Fitting a nanobody to the RNA-binding protein KhpA

This site on KhpA, an RNA-binding protein from Verrucomicrobiae, posed a mixed chemical problem: hydrophobic helix side chains lay beside a strand with exposed backbone, and charges of both signs bordered them. All structures and binding outcomes here were computed, and none was tested by experiment.

The target sequence was: MQKYVEFVIKGLVENPDAMQIETEEKEGLTVFKVKLHPDDMGKVIGKQGNTINAIRGLLQAGSAKVNERCALEVTELEV

The starting nanobody was: QVQLVESVGGLVQPGDSLRLSCAASGPTSKIYTMAWFRQVPGKEREFVSHIFRNGFTEYADSVEGRFTISRDSAKRTVYLQMNTLAPEDTAAYYCAASKKIPFNPDYPELYDSWGQGTLVTVSS

Structure prediction before any mutation:
């Protein structure tokens, strides 16, 4: 899942080399923590939320296939 | 740390409207997401709505079309306009904030800061 999330988001942003991703495990929940260049925060939302909704659909399908609970959060890189 | 203070809720009749506000203080420039949750005793906190820094809003299905989230121009205060209230809307309402975009808005774990909650009662 982590490499899948990384691949998708790198395709959406203008600063893929600045992107950082970590995985945190909680009781039954895998959290993908993505940090993006500030100029890319809107890229993962998209116009009228079309991009964030598409990514949610992919996460839901992937989570169901591997029978794992997954969460995704995106933050700005600190400068 | 960010601090969140909700307005006083109230007791209203079915069909009434009520507007809640939530004022943020502290290092508010890092807030990307502000949200409203609600909780009925004995149940988990339920997502109501959120607004992102870029203005994108989302709503739970149970409130869409009746509730509206908005913010002031300084983006330090968020509002929840609740129209056509029903007894099922009775709950403690909580303001939440995050420096993140939570792709799972119904997961409270993805929010950094919480208000103390304010009670809204819709008589039956």
């Amino acid at each position: 899942m982590q490499k899948y999330v990384e691949f998708v988001i790198k395709g959406l942003v203008e600063n893929p080399d600045a992107m950082q991703i970590e995985t945190e495990e909680k009781e039954g929940l895998t959290v993908f923590k993505v940090k993006l260049h500030p100029d890319d925060m809107g890229k993962v939302i998209g116009k009228q939320g079309n991009t964030i909704n598409a990514i949610r659909g992919l996460l839901q399908a992937g989570s169901a296939k591997v029978n794992e609970r997954c969460a995704l959060e995106v933050t700005e890189l600190e400068v | 740390q960010v601090q969140l203070v909700e307005s006083v809720g109230g007791l209203v009749q079915p069909g009434d409207s009520l507007r809640l506000s939530c004022a943020a203080s502290g290092p508010t420039s890092k807030i990307y997401t502000m949200a409203w949750f609600r909780q009925v005793p004995g149940k988990e906190r339920e997502f109501v709505s959120h607004i992102f820094r870029n203005g994108f809003t989302e709503y739970a299905d149970s409130v869409e079309g009746r509730f509206t989230i908005s913010r002031d121009s300084a983006k330090r205060t968020v509002y929840l306009q609740m129209n056509t209230l029903a007894p099922e809307d009775t709950a403690a309402y909580y303001c939440a904030a995050s420096k993140k975009i939570p792709f799972n808005p119904d997961y409270p774990e993805l929010y950094d800061s919480w208000g103390q909650g304010t009670l809204v009662t819709v008589s039956s």

Numbering ran sequentially along each chain, without an antibody scheme. Each round edited the template, meaning the best design so far. Edited positions always belong to the binder, and the residues they touch to the target.

Round 1 changed F to Y at position 56 in CDR2 and I to S at position 101 in CDR3. F56 had rested on target I45, Q48 and G49, and I101 on the helix residues M41 and I45. For this variant, predicted affinity declined. Y56 traded Q48 for I52, while S101 hydrogen-bonded to the backbone of V74 but left M41 and I45. Serine was probably too small and polar to cover them.

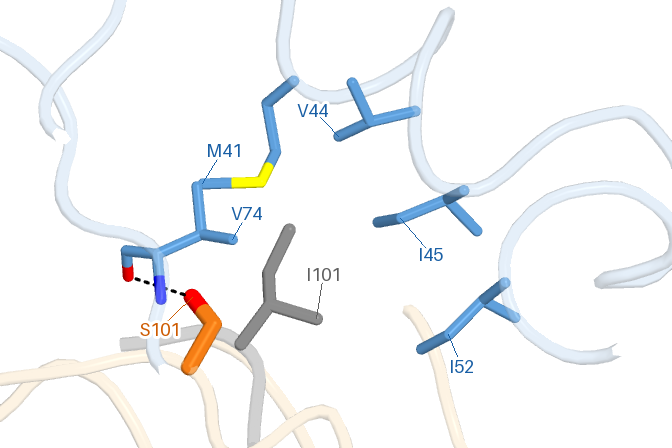
I to S at position 101, with the old side chain gray, the new one orange, and target M41, I45 and V74 blue. These views use one predicted model apiece and draw its polar contacts as dashes; the discussion ignores those that don't recur across predictions.

Round 2 changed Y to W at position 32 in CDR1, F to V at position 103 and N to Q at position 104. Y32 had touched target M41 and I45; F103 had sat among V44, I52, I55, L72 and V74; N104 had hydrogen-bonded to the C70 and L72 backbone. Modelled binding improved, and all three edits entered the template. W32 added a hydrogen bond to E76, V103 gave up V44 and V74 but kept its backbone bonds, and Q104 preserved the strand contacts. The indole's new bond may have helped, although no edit was tested alone.

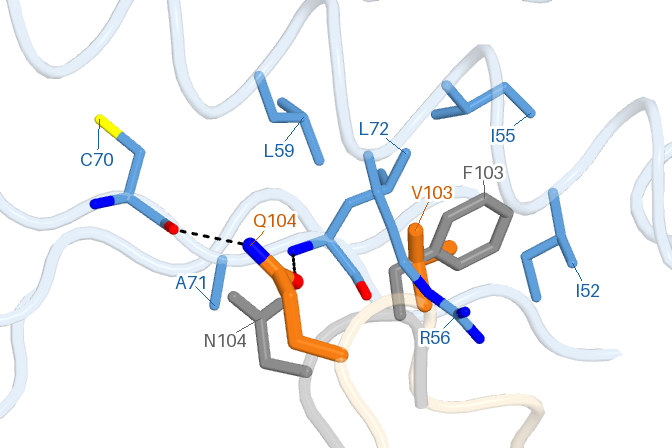
F to V at position 103 and N to Q at position 104, with target I52, I55, C70 and L72.

Round 3 changed I to Y at position 101, against target M41 and I45, and P to S at position 105, against R56. The predicted effect on binding was strongly negative. Y101 kept its partners and S105 hydrogen-bonded to R56, but binder W32 and R53 lost their bonds to target E76. The larger ring may have displaced neighbouring loops.

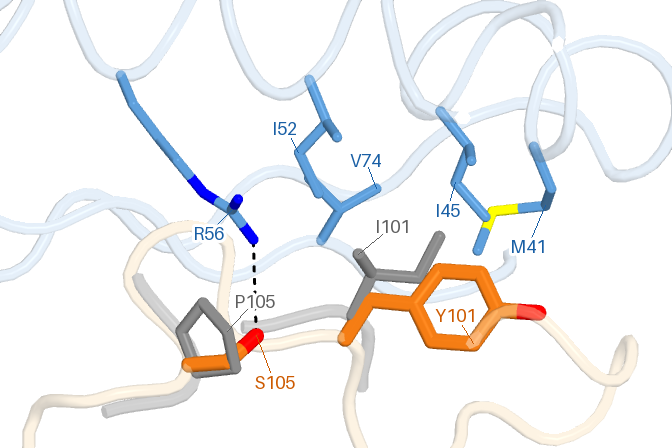
I to Y at position 101 and P to S at position 105, with target M41, I45 and R56.

Round 4 changed F to I at position 52 and E to K at position 58, both in CDR2. F52 had covered target I45 and I52, and E58 had formed a salt bridge with R56. Computed affinity fell sharply. The new isoleucine scarcely reached either partner, and K58 put a positive charge beside R56. Lost packing and repulsion were both plausible causes.

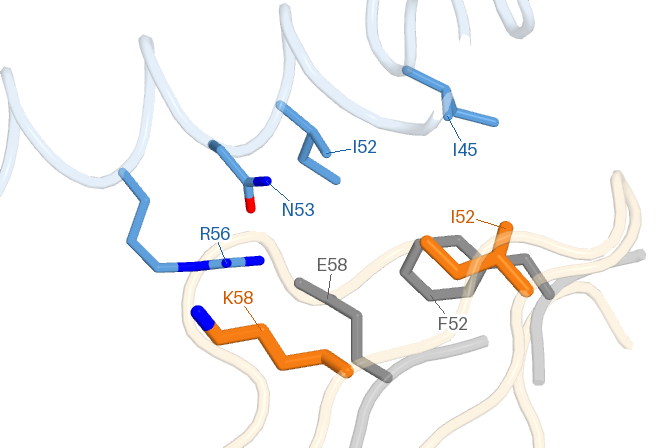
F to I at position 52 and E to K at position 58, with target I45, I52 and R56.

Round 5 changed W to Y at position 32, F to Y at position 56 and Q to N at position 104. W32 had bonded to target E76, F56 had covered I45, Q48 and G49, and Q104 had bonded to C70 and L72. Predicted binding deteriorated. Y56 kept the same partners, but the bonds to E76 and C70 disappeared, suggesting that tryptophan and glutamine reached them better in this template.

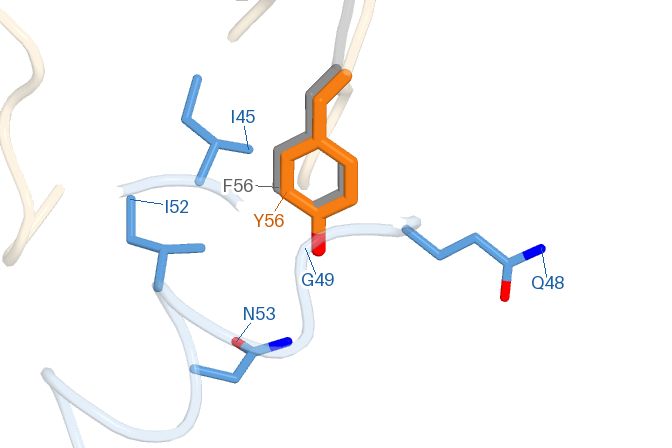
F to Y at position 56, with target I45, Q48 and G49.

Round 6 changed E to G at position 58, K to V at position 100 and L to F at position 110. E58 had paired with target R56 and K100 with E73, while L110 had touched V31 and A71. The modelled effect was negative. G58 made no lasting contact, V100 lay against E73 and T75, and F110 against A71 and E73. That packing apparently could not replace the salt bridges.

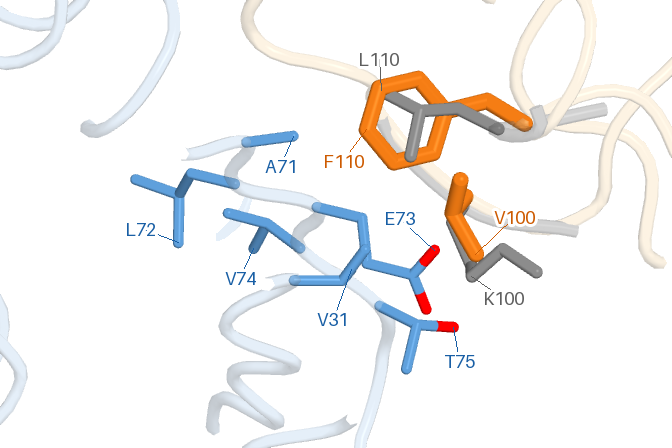
K to V at position 100 and L to F at position 110, with target A71, E73 and T75.

Round 7 changed V to I at position 103, among target I52, I55 and L72, and P to L at position 105, against R56. Expected affinity declined. I103 additionally reached L59 and V74, but L105 only grazed R56, and binder E109 lost its salt bridge to target R69. These losses may have outweighed the extra packing.

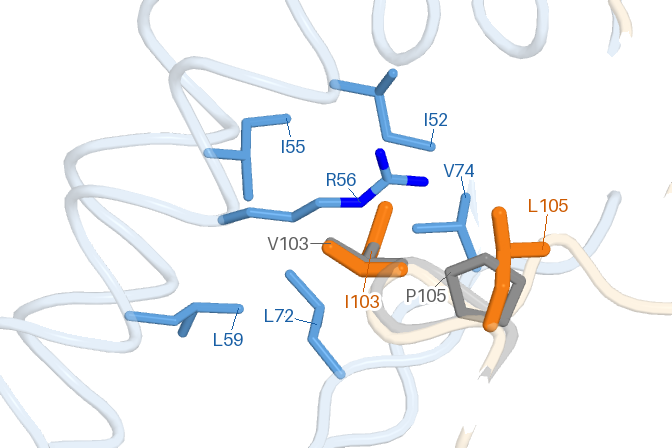
V to I at position 103 and P to L at position 105, with target R56, L59 and V74.

Round 8 changed N to H at position 54 and Y to Q at position 107. N54 had brushed target I45, and Y107 had lain on the strand residues L29 and A71. Predicted binding deteriorated greatly. H54 found no stable partner and Q107 hardly reached the strands, probably covering their nonpolar surface less well than a flat ring.

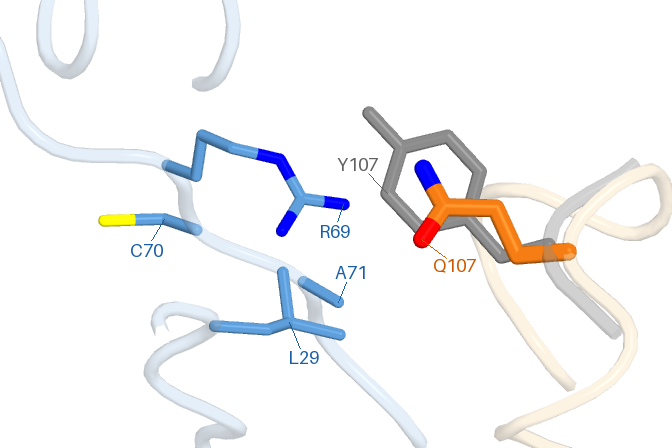
Y to Q at position 107, with target L29 and A71.

Round 9 changed F to A at position 52, F to S at position 56 and I to L at position 101. All three old residues had converged on target I45. The computed effect was strongly negative. L101 touched M41, I45 and I52, but A52 lost contact and S56 merely skimmed I45. Removing both rings likely left the helix poorly covered.

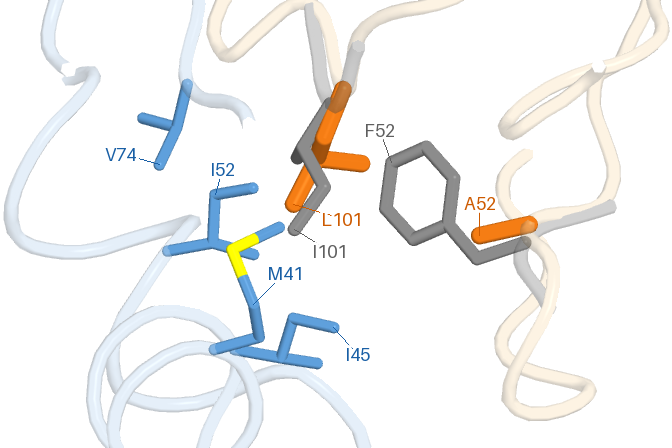
F to A at position 52 and I to L at position 101, with target M41, I45 and I52.

Round 10 changed E to N at position 58, which had paired with target R56, and V to Y at position 103, among I52, I55 and L72. Predicted affinity dropped steeply. N58 held no contact. Y103 bonded to the V44 backbone but lost its own backbone bond to R56, and binder Q104 released C70. Both the missing charge and the bulky ring could have been responsible.

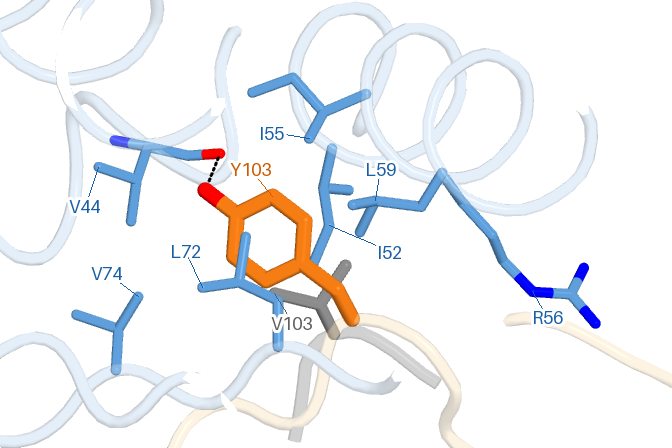
V to Y at position 103, with target V44, I52, R56 and L72.

Round 11 changed N to H at position 54, I to T at position 101 and Y to R at position 107. N54 had grazed target I45, I101 had covered M41 and I45, and Y107 had covered L29 and A71. Modelled binding deteriorated severely. The binder could not be placed reliably, so no contacts were available to explain the result.

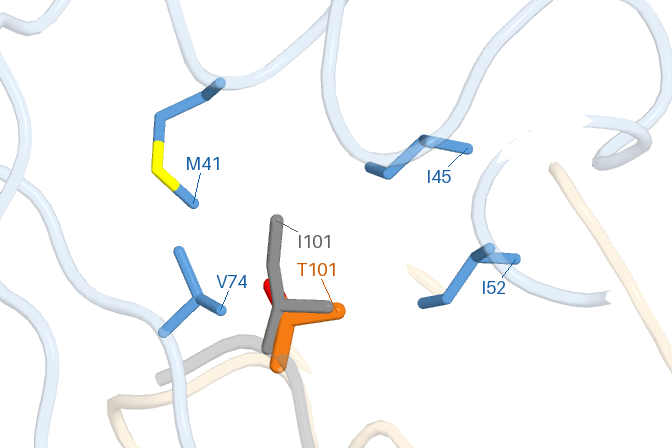
I to T at position 101, with target M41, I45 and V74.

Round 12 changed K to L at position 100, I to L at position 101 and L to K at position 110. K100 had paired with target E73, I101 had touched M41 and I45, and L110 had touched V31 and A71. The predicted effect was strongly negative. Both new leucines packed, and K110 took over the E73 salt bridge but left its nonpolar partners and approached target K33. Moving the charge may have introduced repulsion.

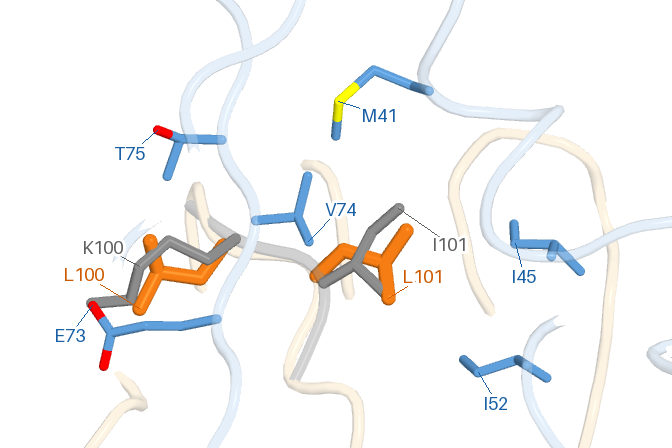
K to L at position 100 and I to L at position 101, with target M41, I45, E73 and T75.

Round 13 changed S to T at position 98 and E to L at position 109. S98 had made no lasting contact; E109 had touched target L29, paired with R69 and made a backbone hydrogen bond to K26. Computed affinity improved, and both edits joined the template. T98 also stayed clear of the target, while L109 lay against K26 and L29. Leucine may have suited these hydrocarbon surfaces by avoiding the cost of stripping water from a charge, though an indirect effect of T98 remained possible.

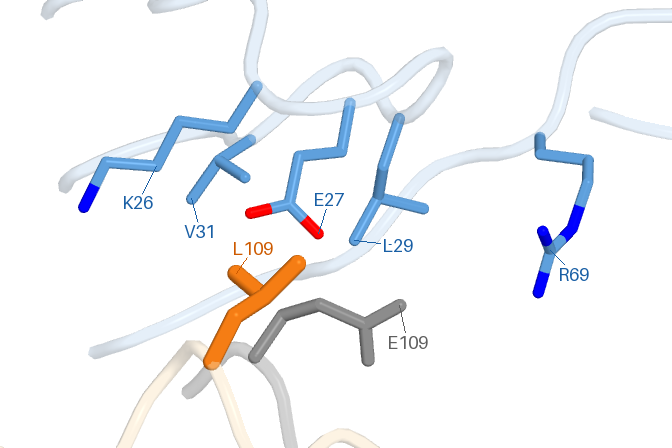
E to L at position 109, with target K26, L29 and R69.

Round 14 changed F to H at position 56, E to W at position 58 and Q to Y at position 104. F56 had covered target I45, Q48 and G49, E58 had paired with R56, and Q104 had bonded to C70 and L72. Predicted binding deteriorated greatly. H56 lost Q48, W58 leaned on R56, and Y104 reached R56, L59 and Q60 but lost C70. Aromatic bulk seemed a poor substitute for specific polar bonds.

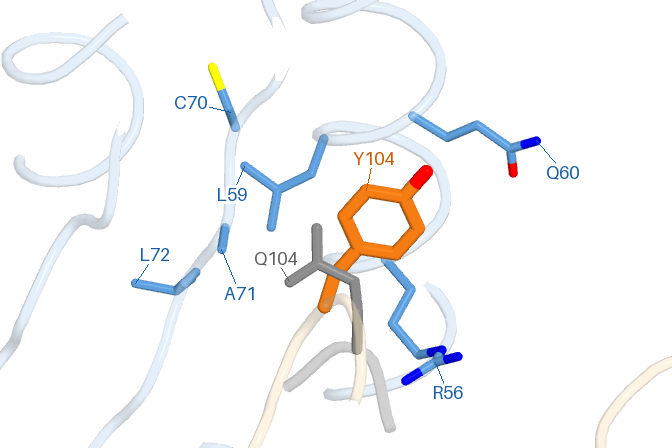
Q to Y at position 104, with target R56, L59, Q60 and C70.

Round 15 changed V to Y at position 103, among target I52, I55 and L72, and P to Y at position 105, which now only brushed R56. The modelled effect was strongly negative. Both rings met R56 and Y103 bonded to the V44 backbone, but binder Q104 released C70, as in round 10. Y103 may have pushed its neighbour out of alignment.

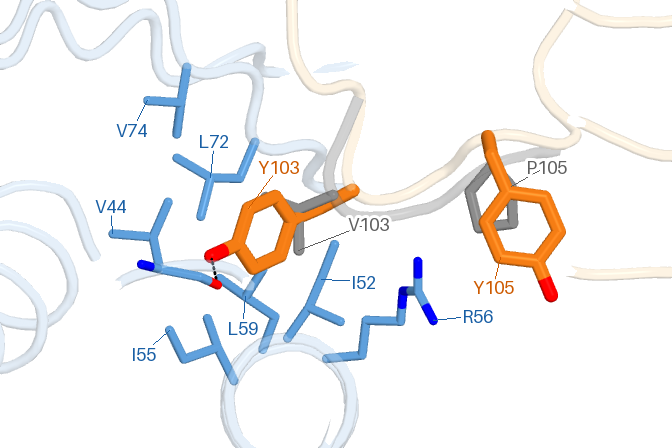
V to Y at position 103 and P to Y at position 105, with target V44, R56 and L72.

Round 16 changed F to N at position 52, F to L at position 56 and L to W at position 109. The phenylalanines had together covered target I45, Q48, G49 and I52, and L109 had touched K26 and L29. Expected affinity declined. W109 added V31, but N52 lost I52, L56 lost Q48, and binder K100 lost its salt bridge. The added contact probably could not repay these losses.

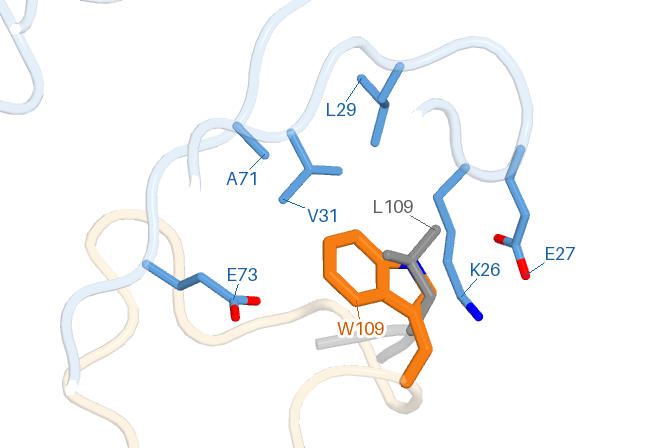
L to W at position 109, with target K26, L29 and V31.

The best design was the template from round 13, carrying W32, T98, V103, Q104 and L109. Its interface was modelled with confidence, and its predicted binding was far better than at the start.

Its sequence was: QVQLVESVGGLVQPGDSLRLSCAASGPTSKIWTMAWFRQVPGKEREFVSHIFRNGFTEYADSVEGRFTISRDSAKRTVYLQMNTLAPEDTAAYYCAATKKIPVQPDYPLLYDSWGQGTLVTVSS

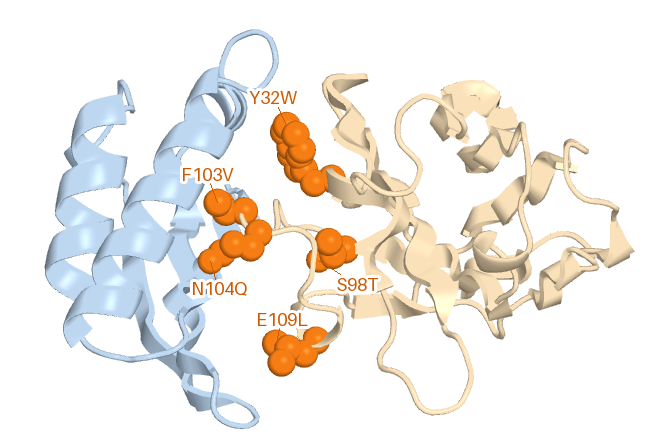
The final complex, with the target pale blue, the binder pale orange and the changed side chains as orange spheres.

Overall, the predictions favored hydrophobic cover for the target helices: aromatic W32, F52 and F56 with branched I101 around target I45, and compact V103 against I52 and I55. Binder I101, V103 and Q104 hydrogen-bonded to the backbone of the target strand, while nonpolar surfaces on Y107, L109 and L110 covered the neighbouring sheet. At the rim, binder E58 paired with target R56, K100 with E73, and R53 with E76, which also accepted a hydrogen bond from W32.

The predictions disfavored designs that shrank the CDR2 rings, replaced binder I101, P105 or Y107, put tyrosine at position 103, removed the charges at positions 58 or 100, or placed lysine near target R56 or K33. Because every round combined edits, each of these single-position preferences remained an inference.